Designing a nanobody against AlpA

A phenylalanine on one of the target's helices sits at the heart of this site, between an N-terminal strand and a helical face bearing leucines, alanines and a lysine. The target is AlpA, a phage transcriptional regulator from Ralstonia solanacearum, and the binder is a 121-residue nanobody.

Target sequence: MADRTVVTMLKRPEVAKRSARGQSTIHADIARGLFVRPVKVGAKSSAWPDFEVDAIINARIAGKTDDEIRVLVAKLEAARAKAA

Starting binder: QVQLVESGGGLVQAGGSLRLSCAASGFTSGIISMWWYRQAPGKEREWVAAIFYGGGFTWYADSVKGRFTISRDNAKNTVYLQMNSLKPEDTAVYYCNVIERDSDGQYYSYWGQGTQVTVSA

Folding the sequences together gives this model.
Amino acid sequence: MADRTVVTMLKRPEVAKRSARGQSTIHADIARGLFVRPVKVGAKSSAWPDFEVDAIINARIAGKTDDEIRVLVAKLEAARAKAA
Amino acid sequence: QVQLVESGGGLVQAGGSLRLSCAASGFTSGIISMWWYRQAPGKEREWVAAIFYGGGFTWYADSVKGRFTISRDNAKNTVYLQMNSLKPEDTAVYYCNVIERDSDGQYYSYWGQGTQVTVSA
Repeated sequence: MADRTVVTMLKRPEVAKRSARGQSTIHADIARGLFVRPVKVGAKSSAWPDFEVDAIINARIAGKTDDEIRVLVAKLEAARAKAA
Repeated sequence: QVQLVESGGGLVQAGGSLRLSCAASGFTSGIISMWWYRQAPGKEREWVAAIFYGGGFTWYADSVKGRFTISRDNAKNTVYLQMNSLKPEDTAVYYCNVIERDSDGQYYSYWGQGTQVTVSA
């Protein structure tokens, strides 16, 4: 029997805290393909799935290049929709 | 009812191989990714490998890259972790984690109960 939880959806301040980066840097990283775009969770609300944020942070800790991180980011966003 | 069943753990000598399985059943929505984590005694749980169902992408922690291979059998809704060249440092309980996204866009996380891997010198 599997334990189920709702995935923690992170707001920008929590993402900044986990990554030890300023909140304005997150916007810049998104524009450069180095961070995933948030998912809309309400009319004026967006947030990030925690497992995607952690994957990107772990890649940076492991010393992955920007090009490697761009590939990871693209794949994380693509995985949000199951392929036919 | 959703079930995740990990299997394939055990005791193996250093340099040996094991194949872990995570069989998923009872999902009514789309599984979007499956992840393997491990936790050694006294340590935090760490990510090991992931397989993303969209695009067929796999990704590995540096500590296991080149030794472990994650793969998927769609017909059995099962994910495997082939672990080669095992080291005592790989000793841990290995957990399967499944990410589901329902038709309303809500994300759910499911954890199995874990399977013990012990690598002896």

Every structure and binding outcome here comes from computation, with nothing measured. Residues are numbered sequentially along each chain, not by an antibody scheme.

At the start, the binder's Trp35, Ile99 and Tyr107 surround that phenylalanine, the target's Phe51. Binder residues 107 to 111, in CDR3 and the adjoining framework, pair backbone to backbone with the target's N-terminal segment. In CDR2, Phe52, Phe57 and Trp59 cover the target helix carrying Leu72, Lys75 and Leu76. Each variant is made from, and compared with, the best design so far, called the incumbent.

Variant 1. Can G54D be regarded as beneficial for engaging the target? Prediction: no, it is inconsequential. Gly54 in CDR2 only grazes the target's Ala79, whereas the aspartate forms a salt bridge with the target's Lys75. A charge pair at the edge of an interface may gain little over contact with water. The starting design remains the incumbent.

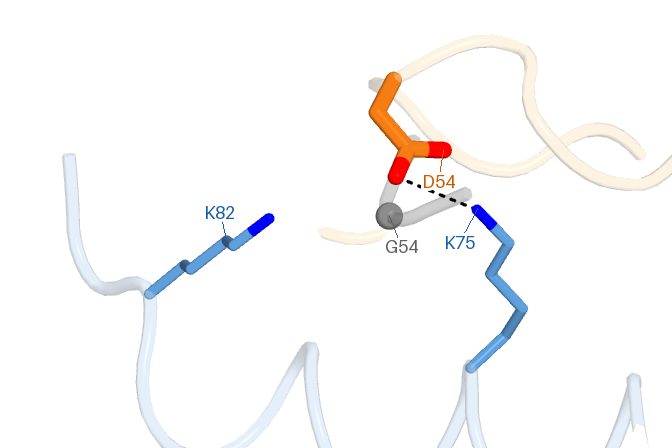
G54D near the target's Lys75 and Lys82, with the old binder laid onto the new pose, the old side chain in gray, the new one in orange and target residues in blue. The close-ups each come from a single predicted structure, whose polar contacts are dashed; the text goes by what most predictions agree on, which may be fewer bonds.

Variant 2. What is the effect of W35M with Y110E on binding? Prediction: negative. In the incumbent, Trp35 of CDR1 rests against the target's Phe51 and Ala55, and Tyr110 of CDR3 against its Ala2 and Arg4. The variant cannot be placed reliably on the target. Losing broad aromatic surfaces is a plausible cause, but the two mutations cannot be judged separately.

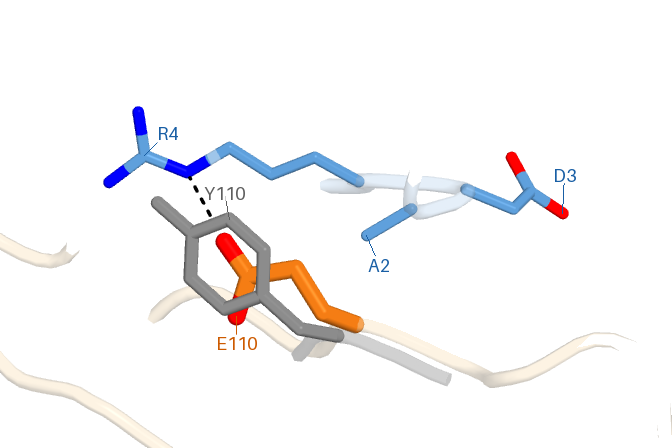
Y110E beside the target's Ala2, Asp3 and Arg4.

Variant 3. What happens to affinity when Y107F and Y108E are introduced? Prediction: affinity falls. In CDR3, Tyr107 nestles among the target's Val7, Met9, Pro49 and Phe51, while Tyr108 lies over its Arg4 and Val6. No dependable complex emerges. Phenylalanine removes only a hydroxyl, whereas glutamate swaps a ring for a charge beside a valine, so Y108E is the likelier culprit on chemical grounds.

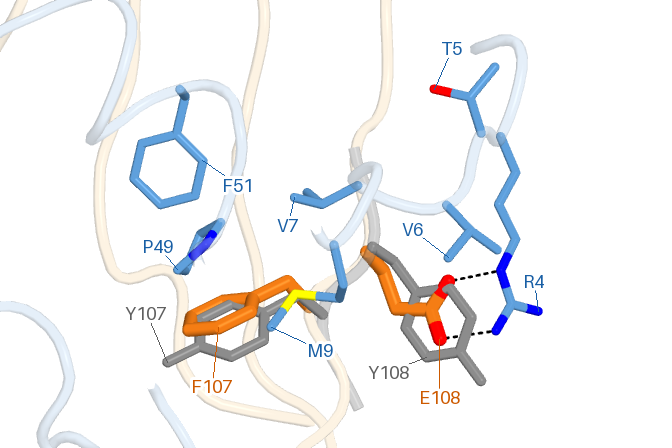
Y107F and Y108E with the target's Arg4 to Val7, Met9, Pro49 and Phe51.

Variant 4. Is F57R with Y110V harmful or helpful? Prediction: very harmful, apparently. Binder Phe57 covers the target's Leu72 and Lys75, and Tyr110 its Ala2 and Arg4. Arginine would bring positive charge close to that lysine, and valine has less reach than tyrosine. Either could matter, but the variant's position is too uncertain to read new contacts.

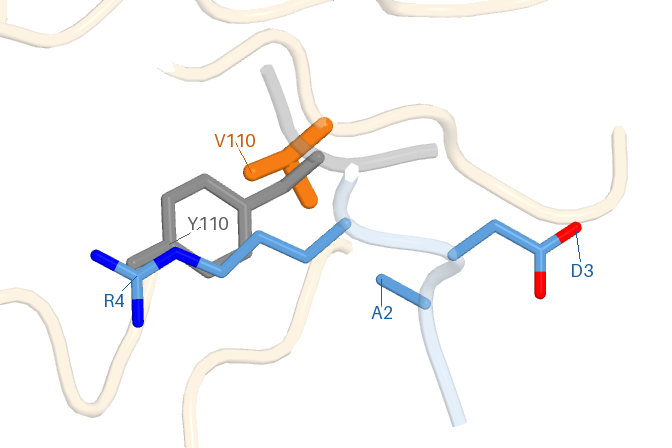
Y110V next to the target's Ala2, Asp3 and Arg4.

Variant 5. With Y53N and R101G, is binding increased, decreased or unchanged? Prediction: decreased. Tyr53 in CDR2 has no consistent target contact, while Arg101 in CDR3 donates a hydrogen bond to the backbone of the target's Arg80. The model finds no convincing placement for the variant. Glycine removes that side chain and may loosen the loop, though Y53N could also contribute.

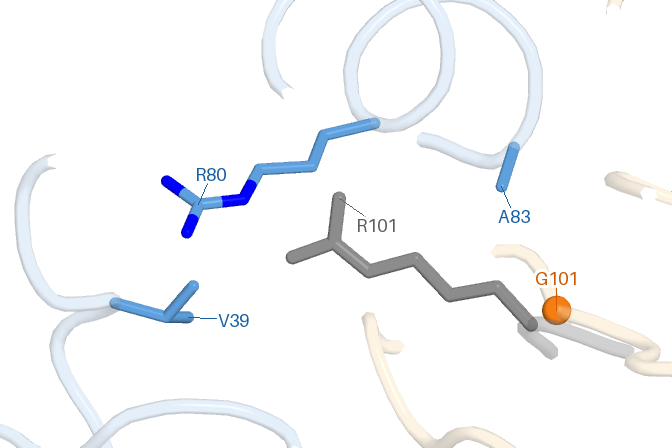
R101G near the target's Val39, Arg80 and Ala83.

Variant 6. Does the binder bind the target better with Y107R? Prediction: no, far worse. This lone mutation replaces the ring lodged among the target's Val7, Met9, Pro49 and Phe51, and the binding geometry becomes unreliable. The inference is that this nonpolar pocket needs a hydrophobic occupant and tolerates a charge poorly.

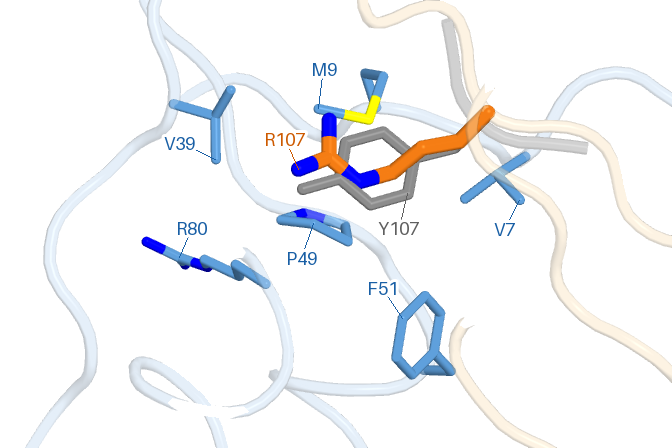
Y107R amid the target's Val7, Met9, Val39, Pro49, Phe51 and Arg80.

Variant 7. Can G54L with Q106Y be regarded as beneficial? Prediction: no, the pair is detrimental. Binder Gly54 skims the target's Ala79, and Gln106 in CDR3 skims its Val6. Both replacements add bulk at the rim, and no trustworthy arrangement results. Such slight original contacts do not explain the loss.

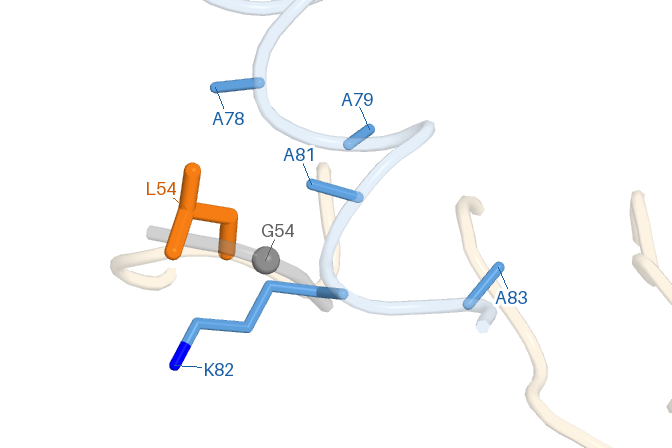
G54L facing the target's Ala78, Ala79, Ala81, Lys82 and Ala83.

Variant 8. What is the effect of R101Y on binding? Prediction: negative. The arginine that hydrogen-bonds to the backbone of the target's Arg80 gives way to a rigid ring, and the complex can no longer be modelled with confidence. Tyrosine may fit this spot badly, but its effect cannot be separated from the removal of arginine.

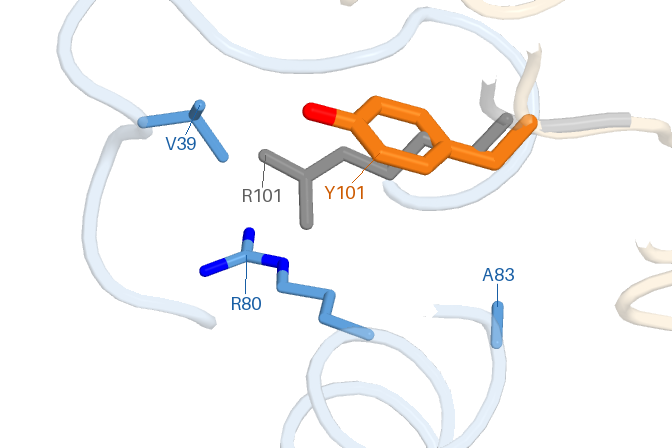
R101Y with the target's Val39, Arg80 and Ala83.

Variant 9. What happens to affinity when F52L is introduced? Prediction: affinity rises. Binder Phe52 contacts the target's Lys75, Leu76 and Ala79, and leucine keeps Lys75 and Leu76. The binder's Gln1 also leaves the target's Met1. Since no contact is gained, the contacts do not explain the improvement, although a compact, branched side chain may sit more comfortably against the helix. F52L is carried forward in the new incumbent.

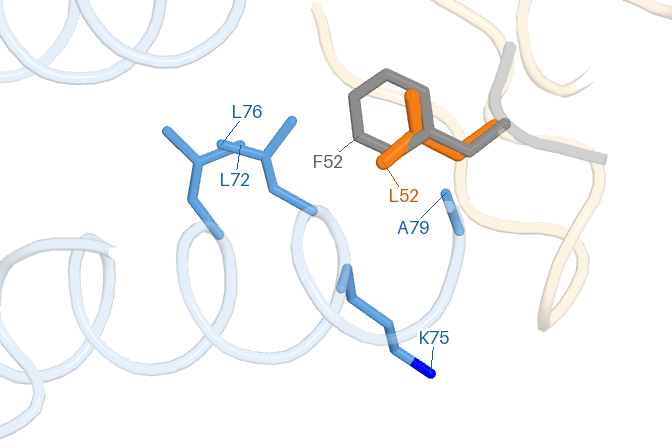
F52L against the target's Leu72, Lys75, Leu76 and Ala79.

Variant 10. Is G30D with G54F harmful or helpful? Prediction: harmful, apparently. Position 30 in CDR1 goes from no regular contact to brushing the target's Lys82 and Ala83. Position 54 trades a faint touch on Ala79 for packing against Lys82. The binder's Gln1 and Val2 pick up the target's Met1 and Ala2, but its Tyr107 loses the target's Met9. Gains at the rim may not repay a poorer fit in the pocket.

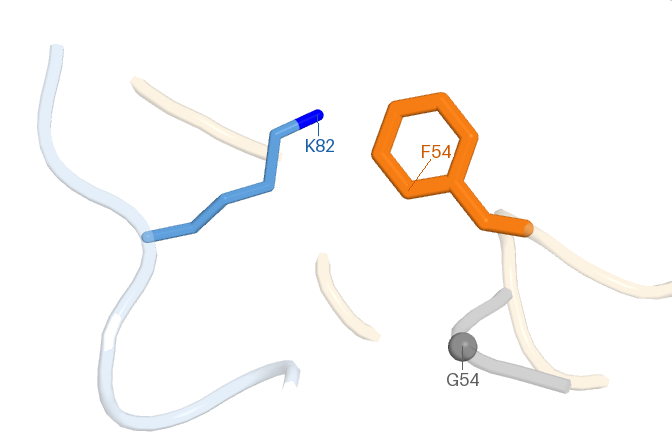
G54F by the target's Lys82, with the old binder superimposed on the new pose.

Variant 11. Do G54A and Y108G leave binding increased, decreased or unchanged? Prediction: decreased. Binder Ala54 only skims the target's Ala78 and Ala79, much as glycine skims Ala79. Gly108 gives up the ring's cover of the target's Arg4 and Val6, leaving light contact along the strand, and binder Trp111 loses its backbone hydrogen bond with the target's Asp3. Weaker strand pairing probably outweighs new contacts between the two chains' N-termini, though neither mutation is isolated.

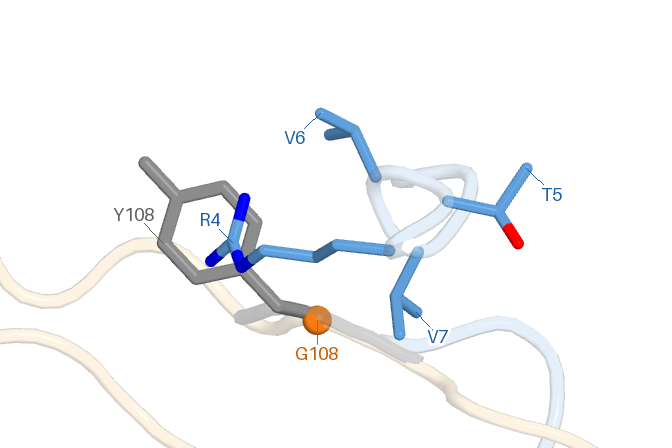
Y108G along the target's Arg4, Thr5, Val6 and Val7.

Variant 12. Does the binder bind better with I32K and G54E? Prediction: no, worse. Ile32 in CDR1 lightly meets the target's Phe51, Ala79 and Lys82, whereas lysine grazes just Ala79 and Ala83. Binder Glu54 finds no lasting partner, and Trp59 loses the target's Ala59. Neither new charge forms a salt bridge, so the variant seems to give up nonpolar contact for nothing in return.

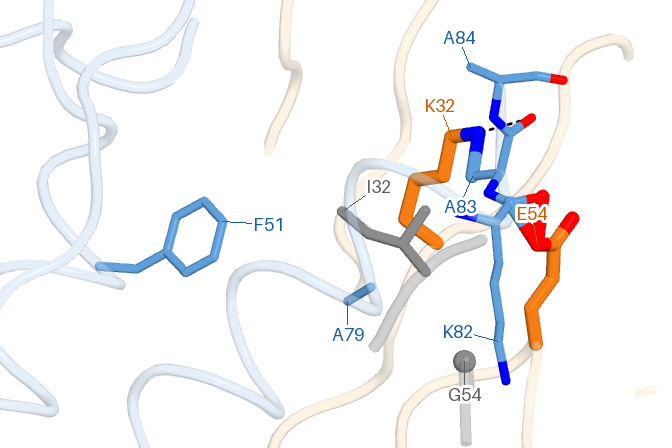
I32K and G54E near the target's Phe51, Ala79 and Lys82 to Ala84.

Variant 13. Can F57L be regarded as beneficial for engaging the target? Prediction: no, it is detrimental. In the incumbent, Phe57 spans the target's Val71, Leu72 and Lys75, but leucine reaches only Lys75. The ring appears necessary to cover that hydrophobic patch. The same substitution thus has opposite predicted effects at binder positions 52 and 57, along the same target helix.

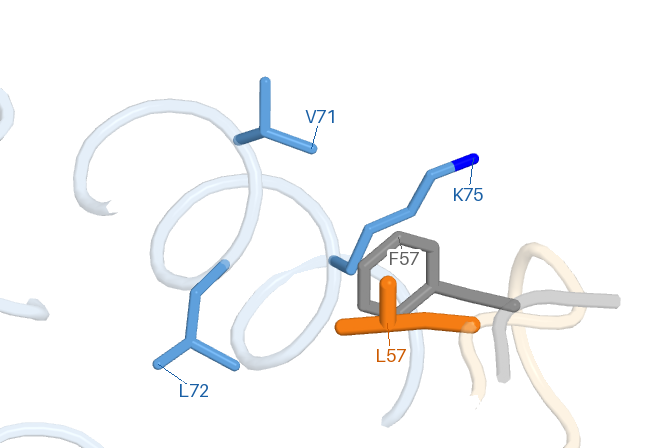
F57L opposite the target's Val71, Leu72 and Lys75.

Variant 14. How does L52M affect binding? Prediction: negatively. Methionine meets the target's Lys75 and Leu76, just as leucine does. Elsewhere, binder Ile32, Trp47 and Phe57 gain the target's Phe51, Asn58 and Glu68, respectively, and binder Lys65 moves away from the like charge of the target's Lys64. However, Tyr107 loses the target's Met9. That loss or methionine's flexibility might be responsible, but the contacts give no clear explanation.

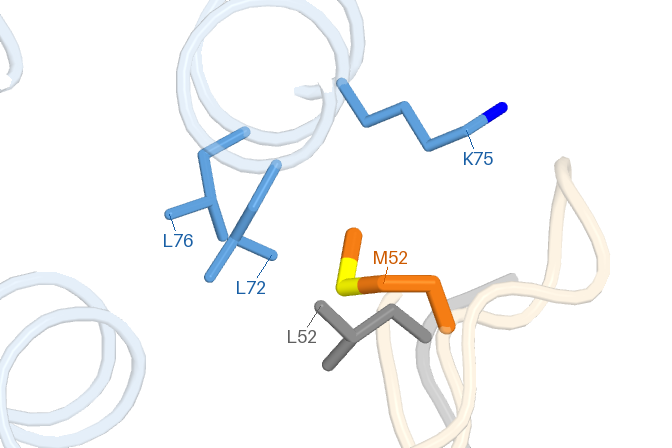
L52M at the target's Leu72, Lys75 and Leu76, with the old binder overlaid on the new pose.

Variant 15. What happens to affinity when W59F and Y107F are introduced? Prediction: affinity rises. Binder Phe59 keeps the tryptophan's contacts with the target's Ala55 and Leu72 but lets go of Ala59. Phe107 retains the backbone hydrogen bond to the target's Val7 and all its pocket contacts, and adds Val39. Binder Leu52 also reaches the target's Ala79. Dropping a hydroxyl plausibly suits the nonpolar pocket, which strengthens the suspicion of Y108E in variant 3, but the credit here belongs to the pair. Both mutations join the incumbent.

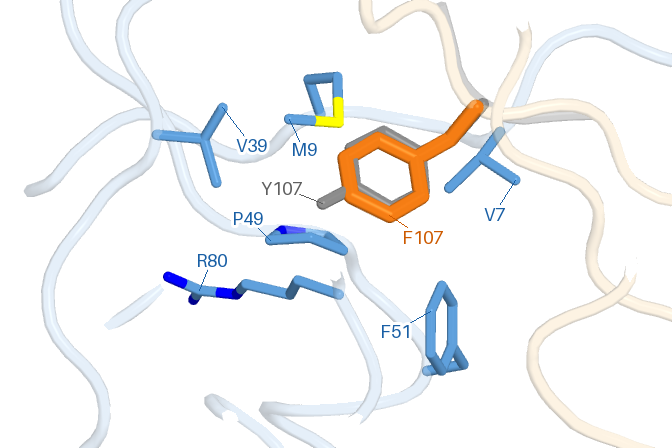
Y107F among the target's Val7, Met9, Val39, Pro49, Phe51 and Arg80.

Variant 16. Is M34T with R101I harmful or helpful? Prediction: helpful, apparently. Position 34 in CDR1 has no persistent target contact before or after. Ile101 gives up the hydrogen bond to the target's Arg80 and only brushes that residue, so the bond is evidently dispensable here. Binder Trp35 gains the target's Leu76, and Ser109 adds a hydrogen bond with its Thr5. Unlike glycine or tyrosine, β-branched isoleucine may steady CDR3, or Thr34 may adjust its neighbor Trp35. Both mutations are carried forward.

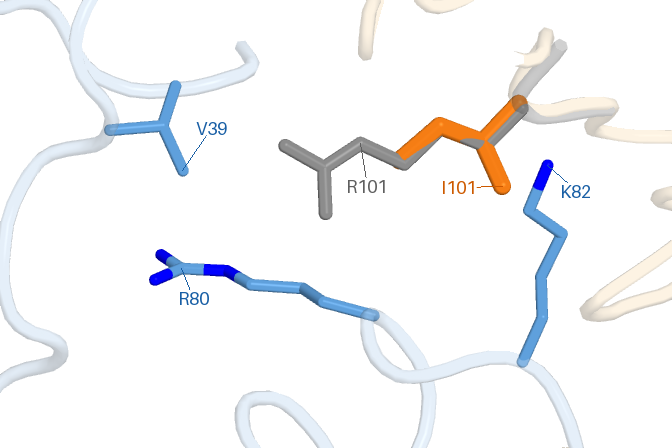
R101I near the target's Val39, Arg80 and Lys82.

Variant 17. With G54D and S109Y, is binding increased, decreased or unchanged? Prediction: greatly decreased. Binder position 54 has no stable contact as glycine or aspartate. Tyr109 keeps the backbone pairing with the target's Thr5 but loses serine's additional hydrogen bond. It presses against the target's Val7, Asp50 and Phe51 and hydrogen-bonds to Asp50, while binder Phe107 loses Val39. G54D alone is neutral in variant 1, on a different background, so crowding by tyrosine is the likelier cause.

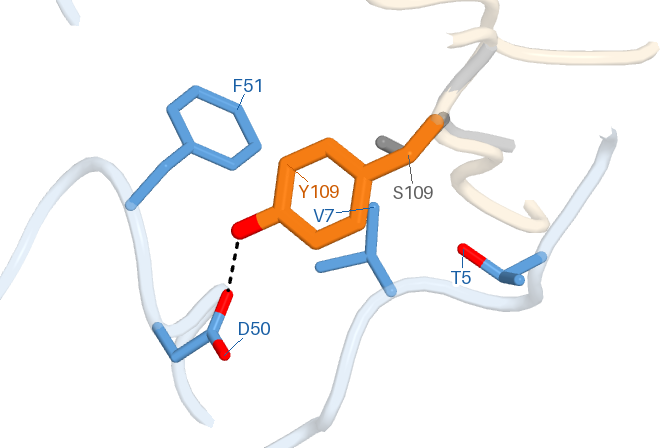
S109Y beside the target's Thr5, Val7, Asp50 and Phe51.

The best design overall is variant 16, carrying M34T, F52L, W59F, R101I and Y107F. It is predicted to bind far better than the start, with moderate confidence in the modelled interface.

Final binder: QVQLVESGGGLVQAGGSLRLSCAASGFTSGIISTWWYRQAPGKEREWVAAILYGGGFTFYADSVKGRFTISRDNAKNTVYLQMNSLKPEDTAVYYCNVIEIDSDGQFYSYWGQGTQVTVSA

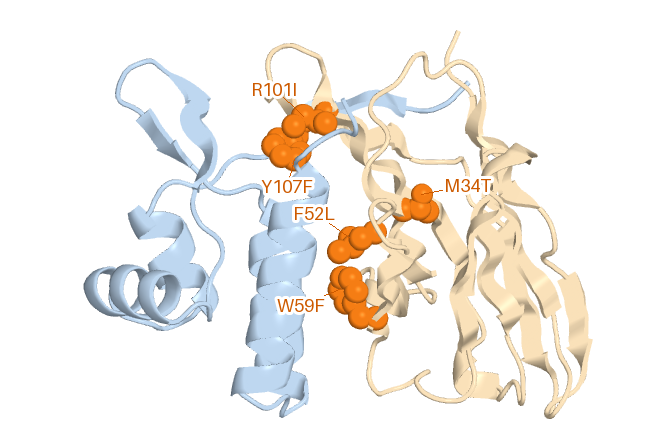
The whole final complex, with the target in pale blue, the binder in pale orange and the side chains that differ from the start as orange spheres.

What does this target want from a binder? The predictions favor backbone pairing with its N-terminal strand, together with closely fitted hydrophobic side chains around its Phe51. Binder position 107 calls for an aromatic ring in the pocket, with phenylalanine in the best design, and Trp35 and Ile99 complete the cover of Phe51. Along the strand, the predictions favor tyrosines at 108 and 110 and a small serine at 109, although these positions are changed only in paired mutations.

Against the target's Val71 to Ala79 stretch, the favored binder residues are leucine at 52, phenylalanine at 57 and an aromatic ring at 59. Isoleucine at 101 is favored in company with Thr34, and nothing tried at 54 improves on glycine. The predictions argue against charge in the pocket, bulk at 109 and stripping the rings from 57, 108 or 110. They also discourage adding contacts at the rim when the fit around the target's Phe51 suffers.